The target was 2-amino-4-hydroxy-6-hydroxymethyldihydropteridine pyrophosphokinase from Helicobacter.

Target sequence: MNLSMKYFPYIQRYPKYAKNIAILGIGSNLGNCLQILHNLFITLTNHRKIHIYSTSYIYKNVAFGYTKQPDFYNTSIILTTNMCVRSMFALIFYLERKFGRSRVRSFKNAPRSLDIDLIYFANMRICFKHLHLPHQDFHNRKSVLLPLRFQLGLNK

Starting minibinder sequence: DEEDEKYIKFLIKALRKFIEKFEKSEKNEEASEEAFFLLLEFIAGIVRFLYAMRGGDKKKRKKYRKELKEIIEELTKELFEEEQ

Backbone model:
């Protein structure tokens, strides 16, 4: 289900030009997920080399199969930057650490305070085979498509 | 300017159609990774065209129209031309 809060959804009316377009898939299911997403937006907006173009509604995925896992919160961010892809990954790793402090997870599929996927960066497709987005998650694809629907009036 | 506004409306309608078809394909487990990537390229191409339109860069607008045309053709092929 779609949720809204301050800065999600968001559209920059006069976005700053930069040569690289990036699309981030964002997930959170541990801790105060909405506050984490809010703080992520603030951190990105204050970054000198990042120009947020848009964010989507927050998509809430209910935990399935009576597991004890908390619900997933997903959103997406479209941004522009003059950073190279290597710097973008360094920023992503920094942000995941910053918001996931003391995260020694011993289990695959463990809940995460913040998970950031670089879904698209410029038209780089061939150069990043290990980054050809493990297209494992259906909701990652929805979290990319929702921002543009909102921005272009595709939402009802 | 009027032609660019009309073109943007066309692009938005096309994107909406492509997204709807892609979502149908995903529900039927027929969606392809190629179609998904082409959608991302289409979205990025629209954003680039919007920047060029606002910047008054006629040369870039012409370039991006050509790129968008090619992406539309590939998306149409990937999403709608499965028969036969």

Every structure and binding outcome described here was predicted by computer, and none was measured.

The first mutant, E20Y/E41D, was predicted to be neutral and was not kept. On the binder's first helix, E20 had grazed target R149, while Y20 found no lasting partner. On the second, D41 traded E41's packing against target Y120 for a hydrogen bond to it and a salt bridge with target R125. Contacts lost by binder F37 and R54 may have offset those gains.

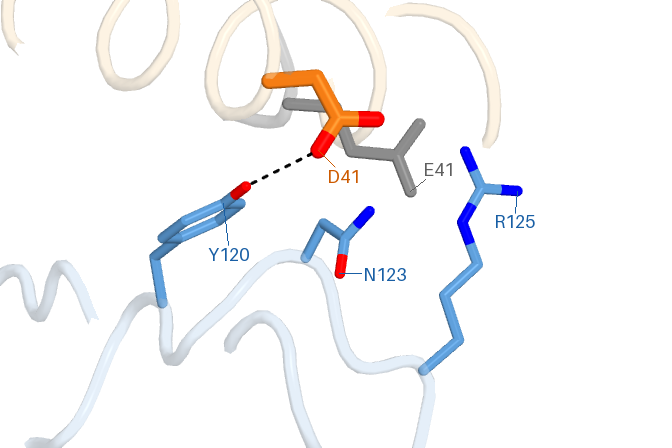
E41D beside target Y120, N123 and R125, with the old side chain in gray, the new one in orange and target residues in blue. Each close-up shows one of several predicted models, with close polar atoms joined by dashes; some don't hold up in repeat predictions, and the text doesn't count them.

I19Q/E41Y ranked level with the starting design, which stayed in place. In helix 1, Q19 kept isoleucine's contact with target L145 but not with R149, which also lost its salt bridge to binder E23. Y41 still lay against target Y120 and also reached N123, perhaps compensating.

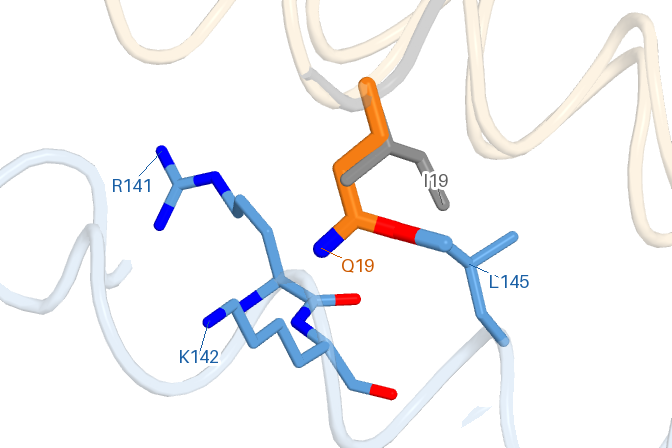
I19Q near target R141, K142 and L145, with the old binder laid onto the new pose.

E41R/V47E ranked far lower. It gave no reliable bound structure, so its new contacts were unknown. In helix 2, V47 had rested against target I21 and Y53, where burying a charge would probably be costly, though the charge reversal beside target Y120 could also have contributed.

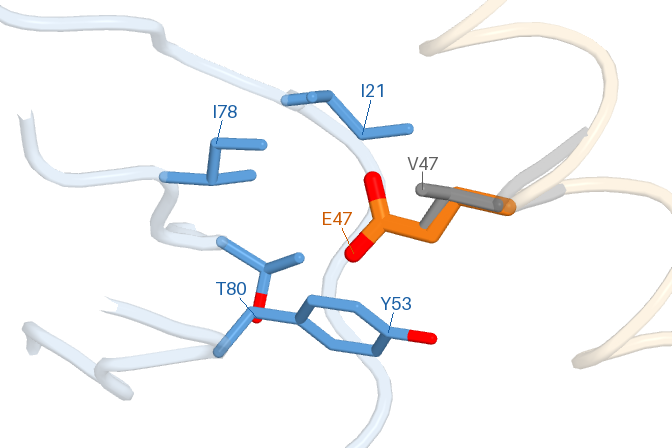
V47E laid onto the earlier pose, among target I21, Y53, I78 and T80.

R16L/A44H was predicted to be strongly deleterious, and it could not be placed on the target with confidence. R16 in helix 1 had touched target L154, and A44 in helix 2 had sat against target I21 and Y120. Histidine may have been too bulky or polar for that spot, but neither swap was tested alone.

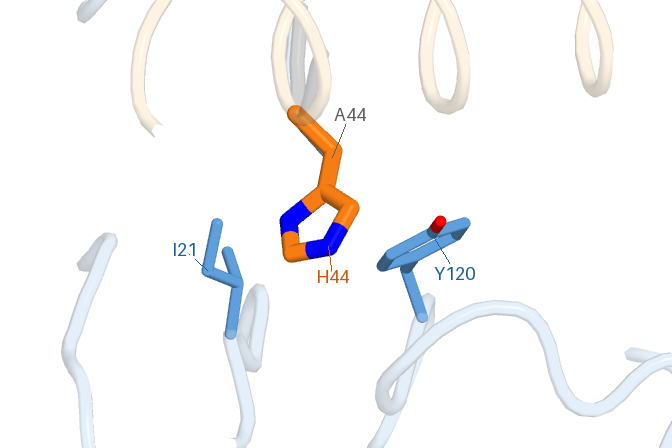
A44H laid onto the earlier pose, next to target I21 and Y120.

E33N/F36V made little difference to the ranking and was set aside. In helix 2, V36 gave up the contacts that phenylalanine had made with target I119 and R141. Position 33 moved from touching target H135 to hydrogen bonding with R141, possibly making up for the missing ring.

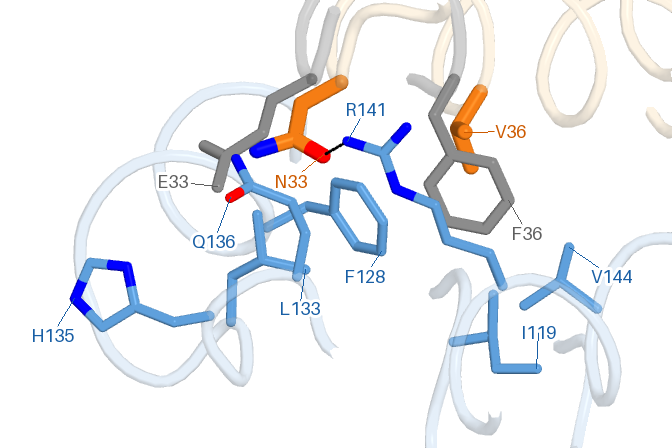
F36V and E33N with nearby target residues, including I119, H135 and R141.

R16Y/Y51M far outperformed the starting design in silico and became the best design so far. Y16 lay against target R149, whereas arginine had touched L154. In helix 2, M51 retained tyrosine's contacts with target P15, Y17, Y53 and T80 but lost those with K16, including a backbone hydrogen bond. Binder K60 also reached target Y17. An aromatic ring pairs well with arginine, and flexible methionine can adapt to an aromatic patch, so either swap might explain the gain.

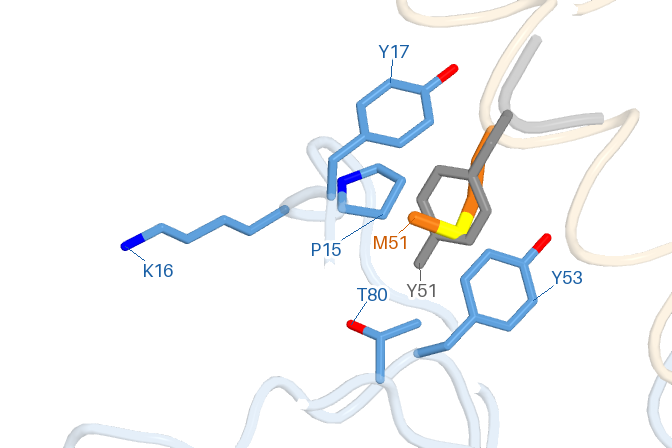
Y51M among target P15, K16, Y17, Y53 and T80.

Built on that design, E5F/E33I/F37M/I43Q ranked far lower, with no dependable model of the complex. E5 in helix 1 had lacked a steady partner. In helix 2, E33 had formed a salt bridge with target R141, F37 had touched target R125 and P134, and I43 had nestled against target L148 and L152. Placing polar glutamine beside those leucines was one plausible cause among several.

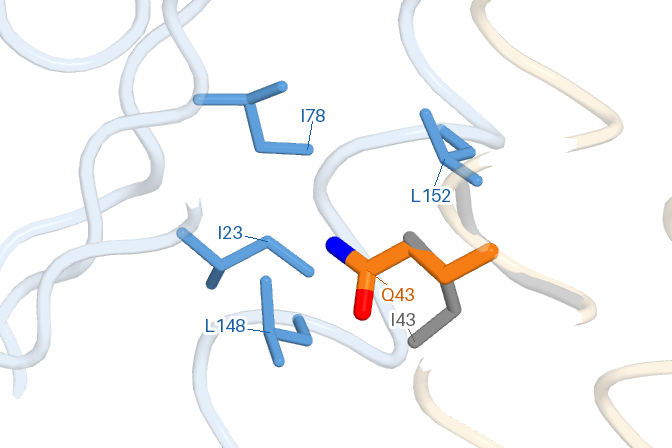
I43Q laid onto the earlier pose, near target I23, I78, L148 and L152.

E29D/E33L underperformed the best design so far in silico. Both helix 2 positions lost touch with target R141, which E29 had brushed and E33 had held in a salt bridge. Binder E26 and K60 also came away from target F138 and Y17, respectively. The drop may have reflected giving up these contacts without replacing them.

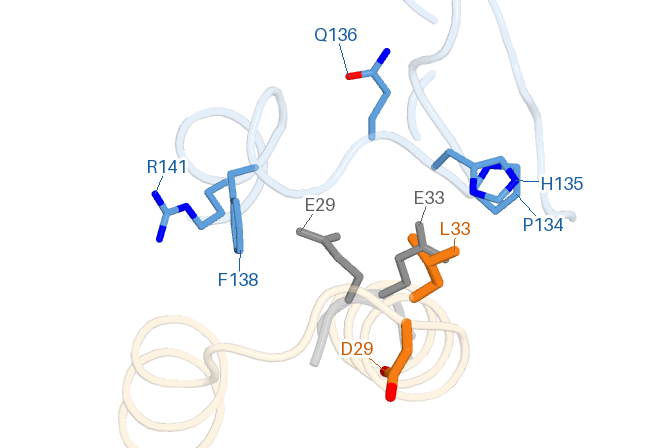
E33L and E29D near target H135, F138 and R141.

E33K/F37W/A44V/L50K, all in helix 2, was predicted to be beneficial, and all four swaps were carried forward. W37 leaned on target Y120, whereas phenylalanine had met R125 and P134. V44 kept alanine's partners, target I21 and Y120. K33 lost the salt bridge to target R141, and K50 only skimmed target Y53 and L152, where leucine had rested on Y53 and N155. Larger hydrophobic side chains around target Y120 may have outweighed those losses, though no swap was isolated.

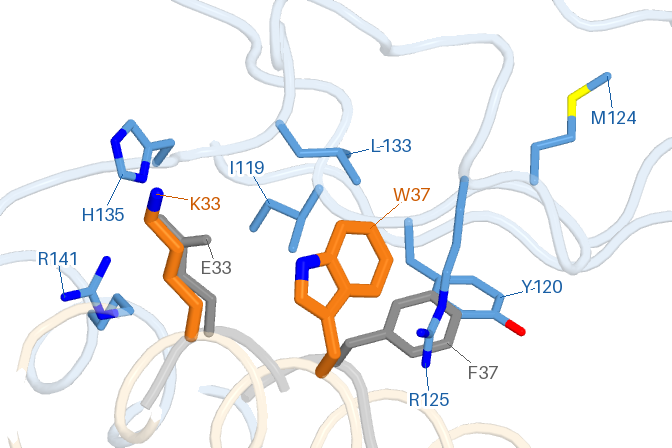
F37W and E33K with target residues including Y120, R125, H135 and R141.

Adding L15K/S32K ranked the design higher, making this mutant the best design so far. In helix 1, L15 had only grazed target R149 and L152, but K15 hydrogen bonded to the backbone of target L148, R149 and Q151. Carbonyl oxygens exposed at the end of a helix are natural partners for lysine's positive tip. In helix 2, K32 settled against target H139, replacing serine's faint contact with R141. Either swap could have helped, and several neighboring contacts rearranged too.

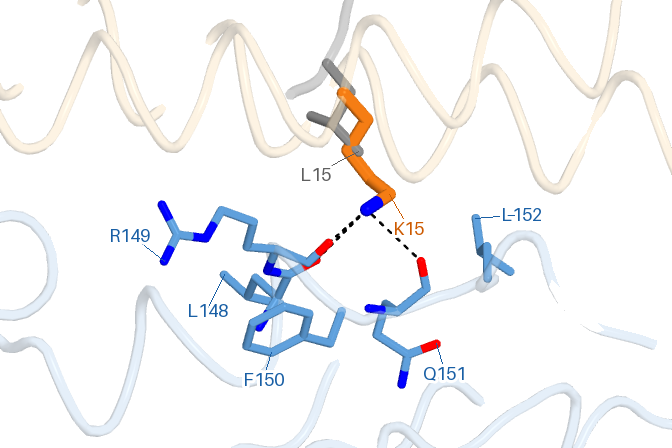
L15K beside the target stretch from L148 to L152.

K13R/E20R/M51F/R54G came out neutral in the predictions and was not adopted. In helix 1, R13 lost lysine's contact with target L154, and R20 stayed against target R149 but now carried a like charge. In helix 2, F51 added target P15 and K16 to methionine's partners, while G54 gave up target P15 and a hydrogen bond to the target's R13 backbone. Gains and losses may have canceled.

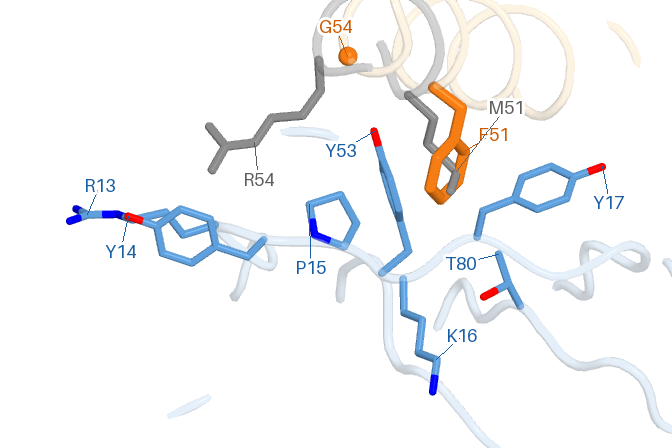
M51F and R54G near target R13, P15, K16, Y17, Y53 and T80.

V44A/I46W ranked lower. A44 still touched target I21 and Y120, as valine had, but its helix 2 neighbor W46 lost isoleucine's contact with target L152 and found no other. Binder I12 also slipped off target L152 and L154. The tryptophan may have fit poorly, or the alanine may have filled its site less well.

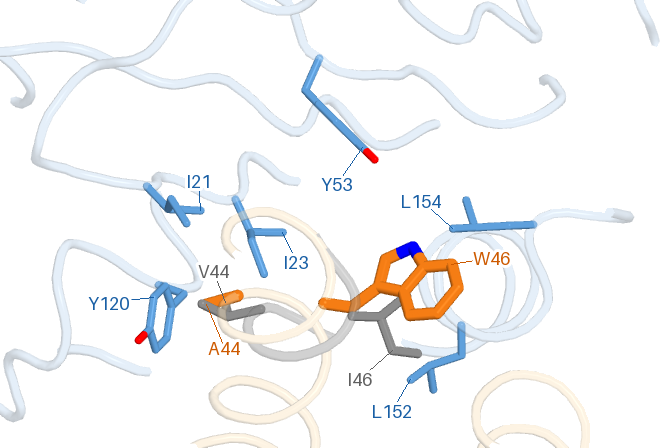
V44A and I46W with target residues including I21, Y120, L152 and L154.

E23I/R48L underperformed by a wide margin in silico. In helix 1, binder I23 remained against target L145 but could not replace glutamate's salt bridge with R149. In helix 2, L48 touched target I21, as arginine had. The missing salt bridge was a plausible cause, although binder I12, K15 and Y16 also lost contacts and the swap at 48 could not be ruled out.

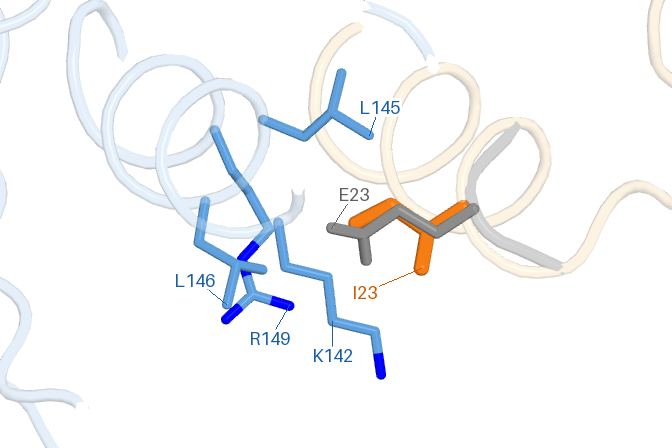
E23I facing target K142, L145, L146 and R149.

I12K/W37D was predicted to be deleterious. In helix 1, I12 had lain along target L152, G153 and L154, whereas K12 kept only G153 and sat near the like charge of target K156. D37 formed a salt bridge with target R125, but binder E34 lost its own, and tryptophan's broad coverage of target Y120, N123, M124 and P134 disappeared. Charges seemed a poor substitute for this hydrophobic packing.

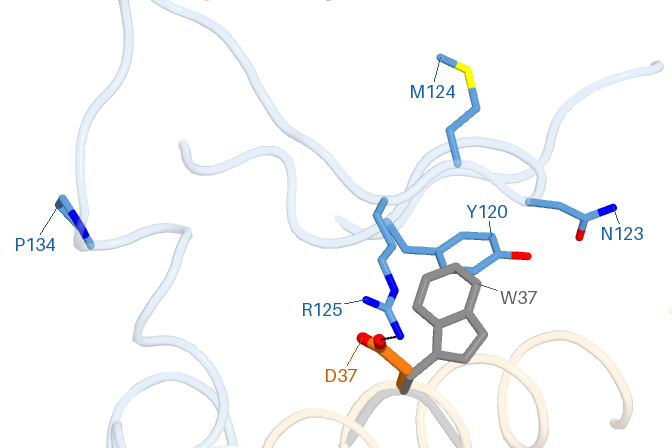
W37D among target Y120, N123, M124, R125 and P134.

With K13Y/I43H, the design ranked far lower. Y13 lost lysine's contact with target L154, and H43 met target L152, where isoleucine had met L148. The whole binder shifted, and its I12 left target L152 and L154. As with the earlier glutamine, a more polar residue at 43 may have disturbed a hydrophobic patch, though neither was tried alone.

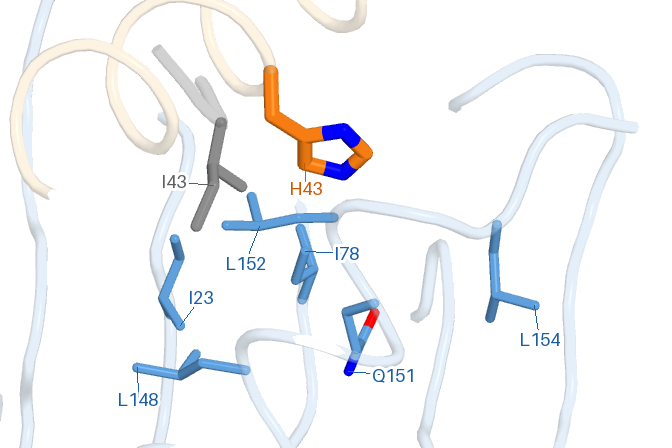
I43H near target I23, I78, L148 and L152.

K15M/E23R underperformed in silico. Methionine could not make lysine's hydrogen bonds to the target backbone and merely brushed target L152. R23 abandoned target L145 and the salt bridge with R149 for a glancing contact with K142. Both swaps removed well-matched polar interactions, so either could have caused the decline.

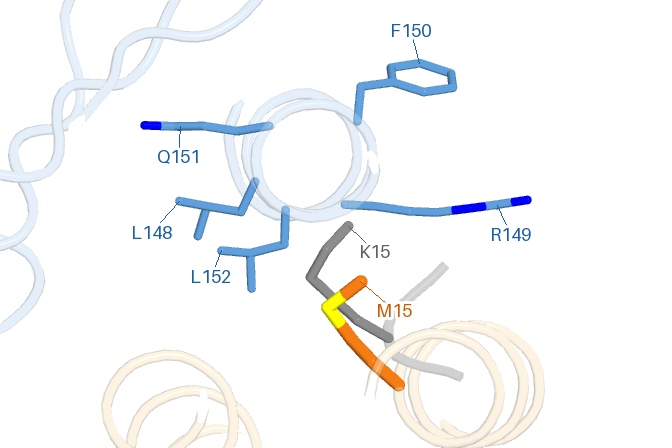
K15M beside target L148, R149, F150, Q151 and L152.

K6R/R54E left the ranking essentially unchanged and was not kept. Position 6 in helix 1 had no steady target contact with either side chain. E54 stayed against target P15 but lost arginine's hydrogen bond to the target's R13 backbone, suggesting, as the glycine mutant had, that this bond mattered little.

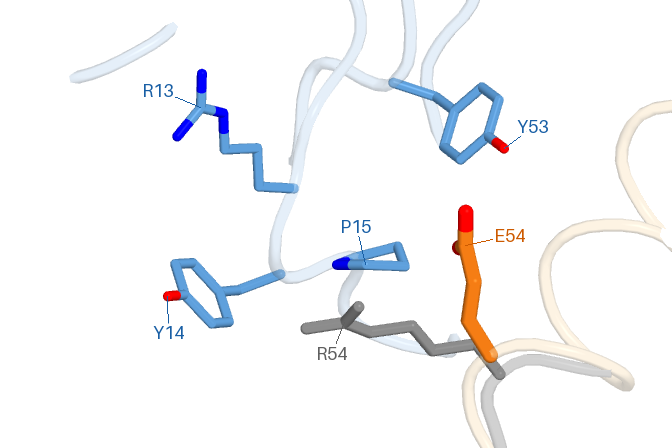
R54E near target R13, Y14, P15 and Y53.

The best design overall carried L15K/R16Y/S32K/E33K/F37W/A44V/L50K/Y51M. It ranked far higher than the starting design, and its interface was predicted with confidence.

Final sequence: DEEDEKYIKFLIKAKYKFIEKFEKSEKNEEAKKEAFWLLLEFIVGIVRFKMAMRGGDKKKRKKYRKELKEIIEELTKELFEEEQ

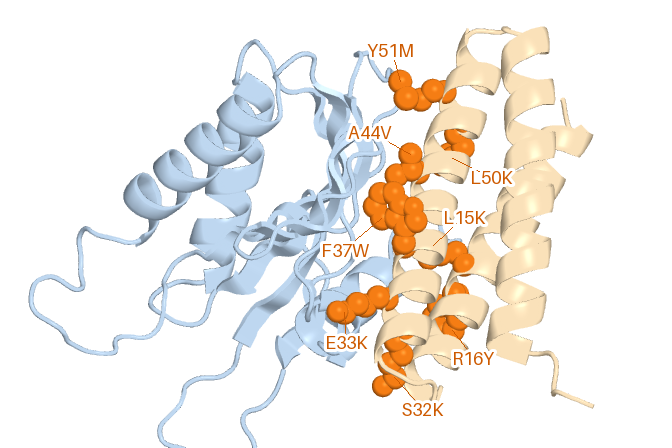
The final complex, with the target in pale blue, the binder in pale orange and side chains that differ from the start as orange spheres.

Because swaps came in groups, the preferences at single positions remained inferences. On binder helix 1, the predictions favored surrounding target R149 with a lysine at 15 for the backbone carbonyls, a tyrosine at 16 and a glutamate at 23 for the salt bridge. A hydrophobic residue at 12 covered target L152 and L154.

On helix 2, they favored a large aromatic at 37 and a compact hydrophobic residue at 44 around target Y120, aliphatic side chains at 43, 46 and 47 against the target patch of Y53, L148 and L152, and methionine or phenylalanine at 51 beside target Y17. Binder positions 6, 20 and 54 appeared tolerant. The predictions disfavored mutants that put polar or charged residues at 12, 37, 43, 44 or 47, placed tryptophan at 46, or removed the acid that paired with target R149.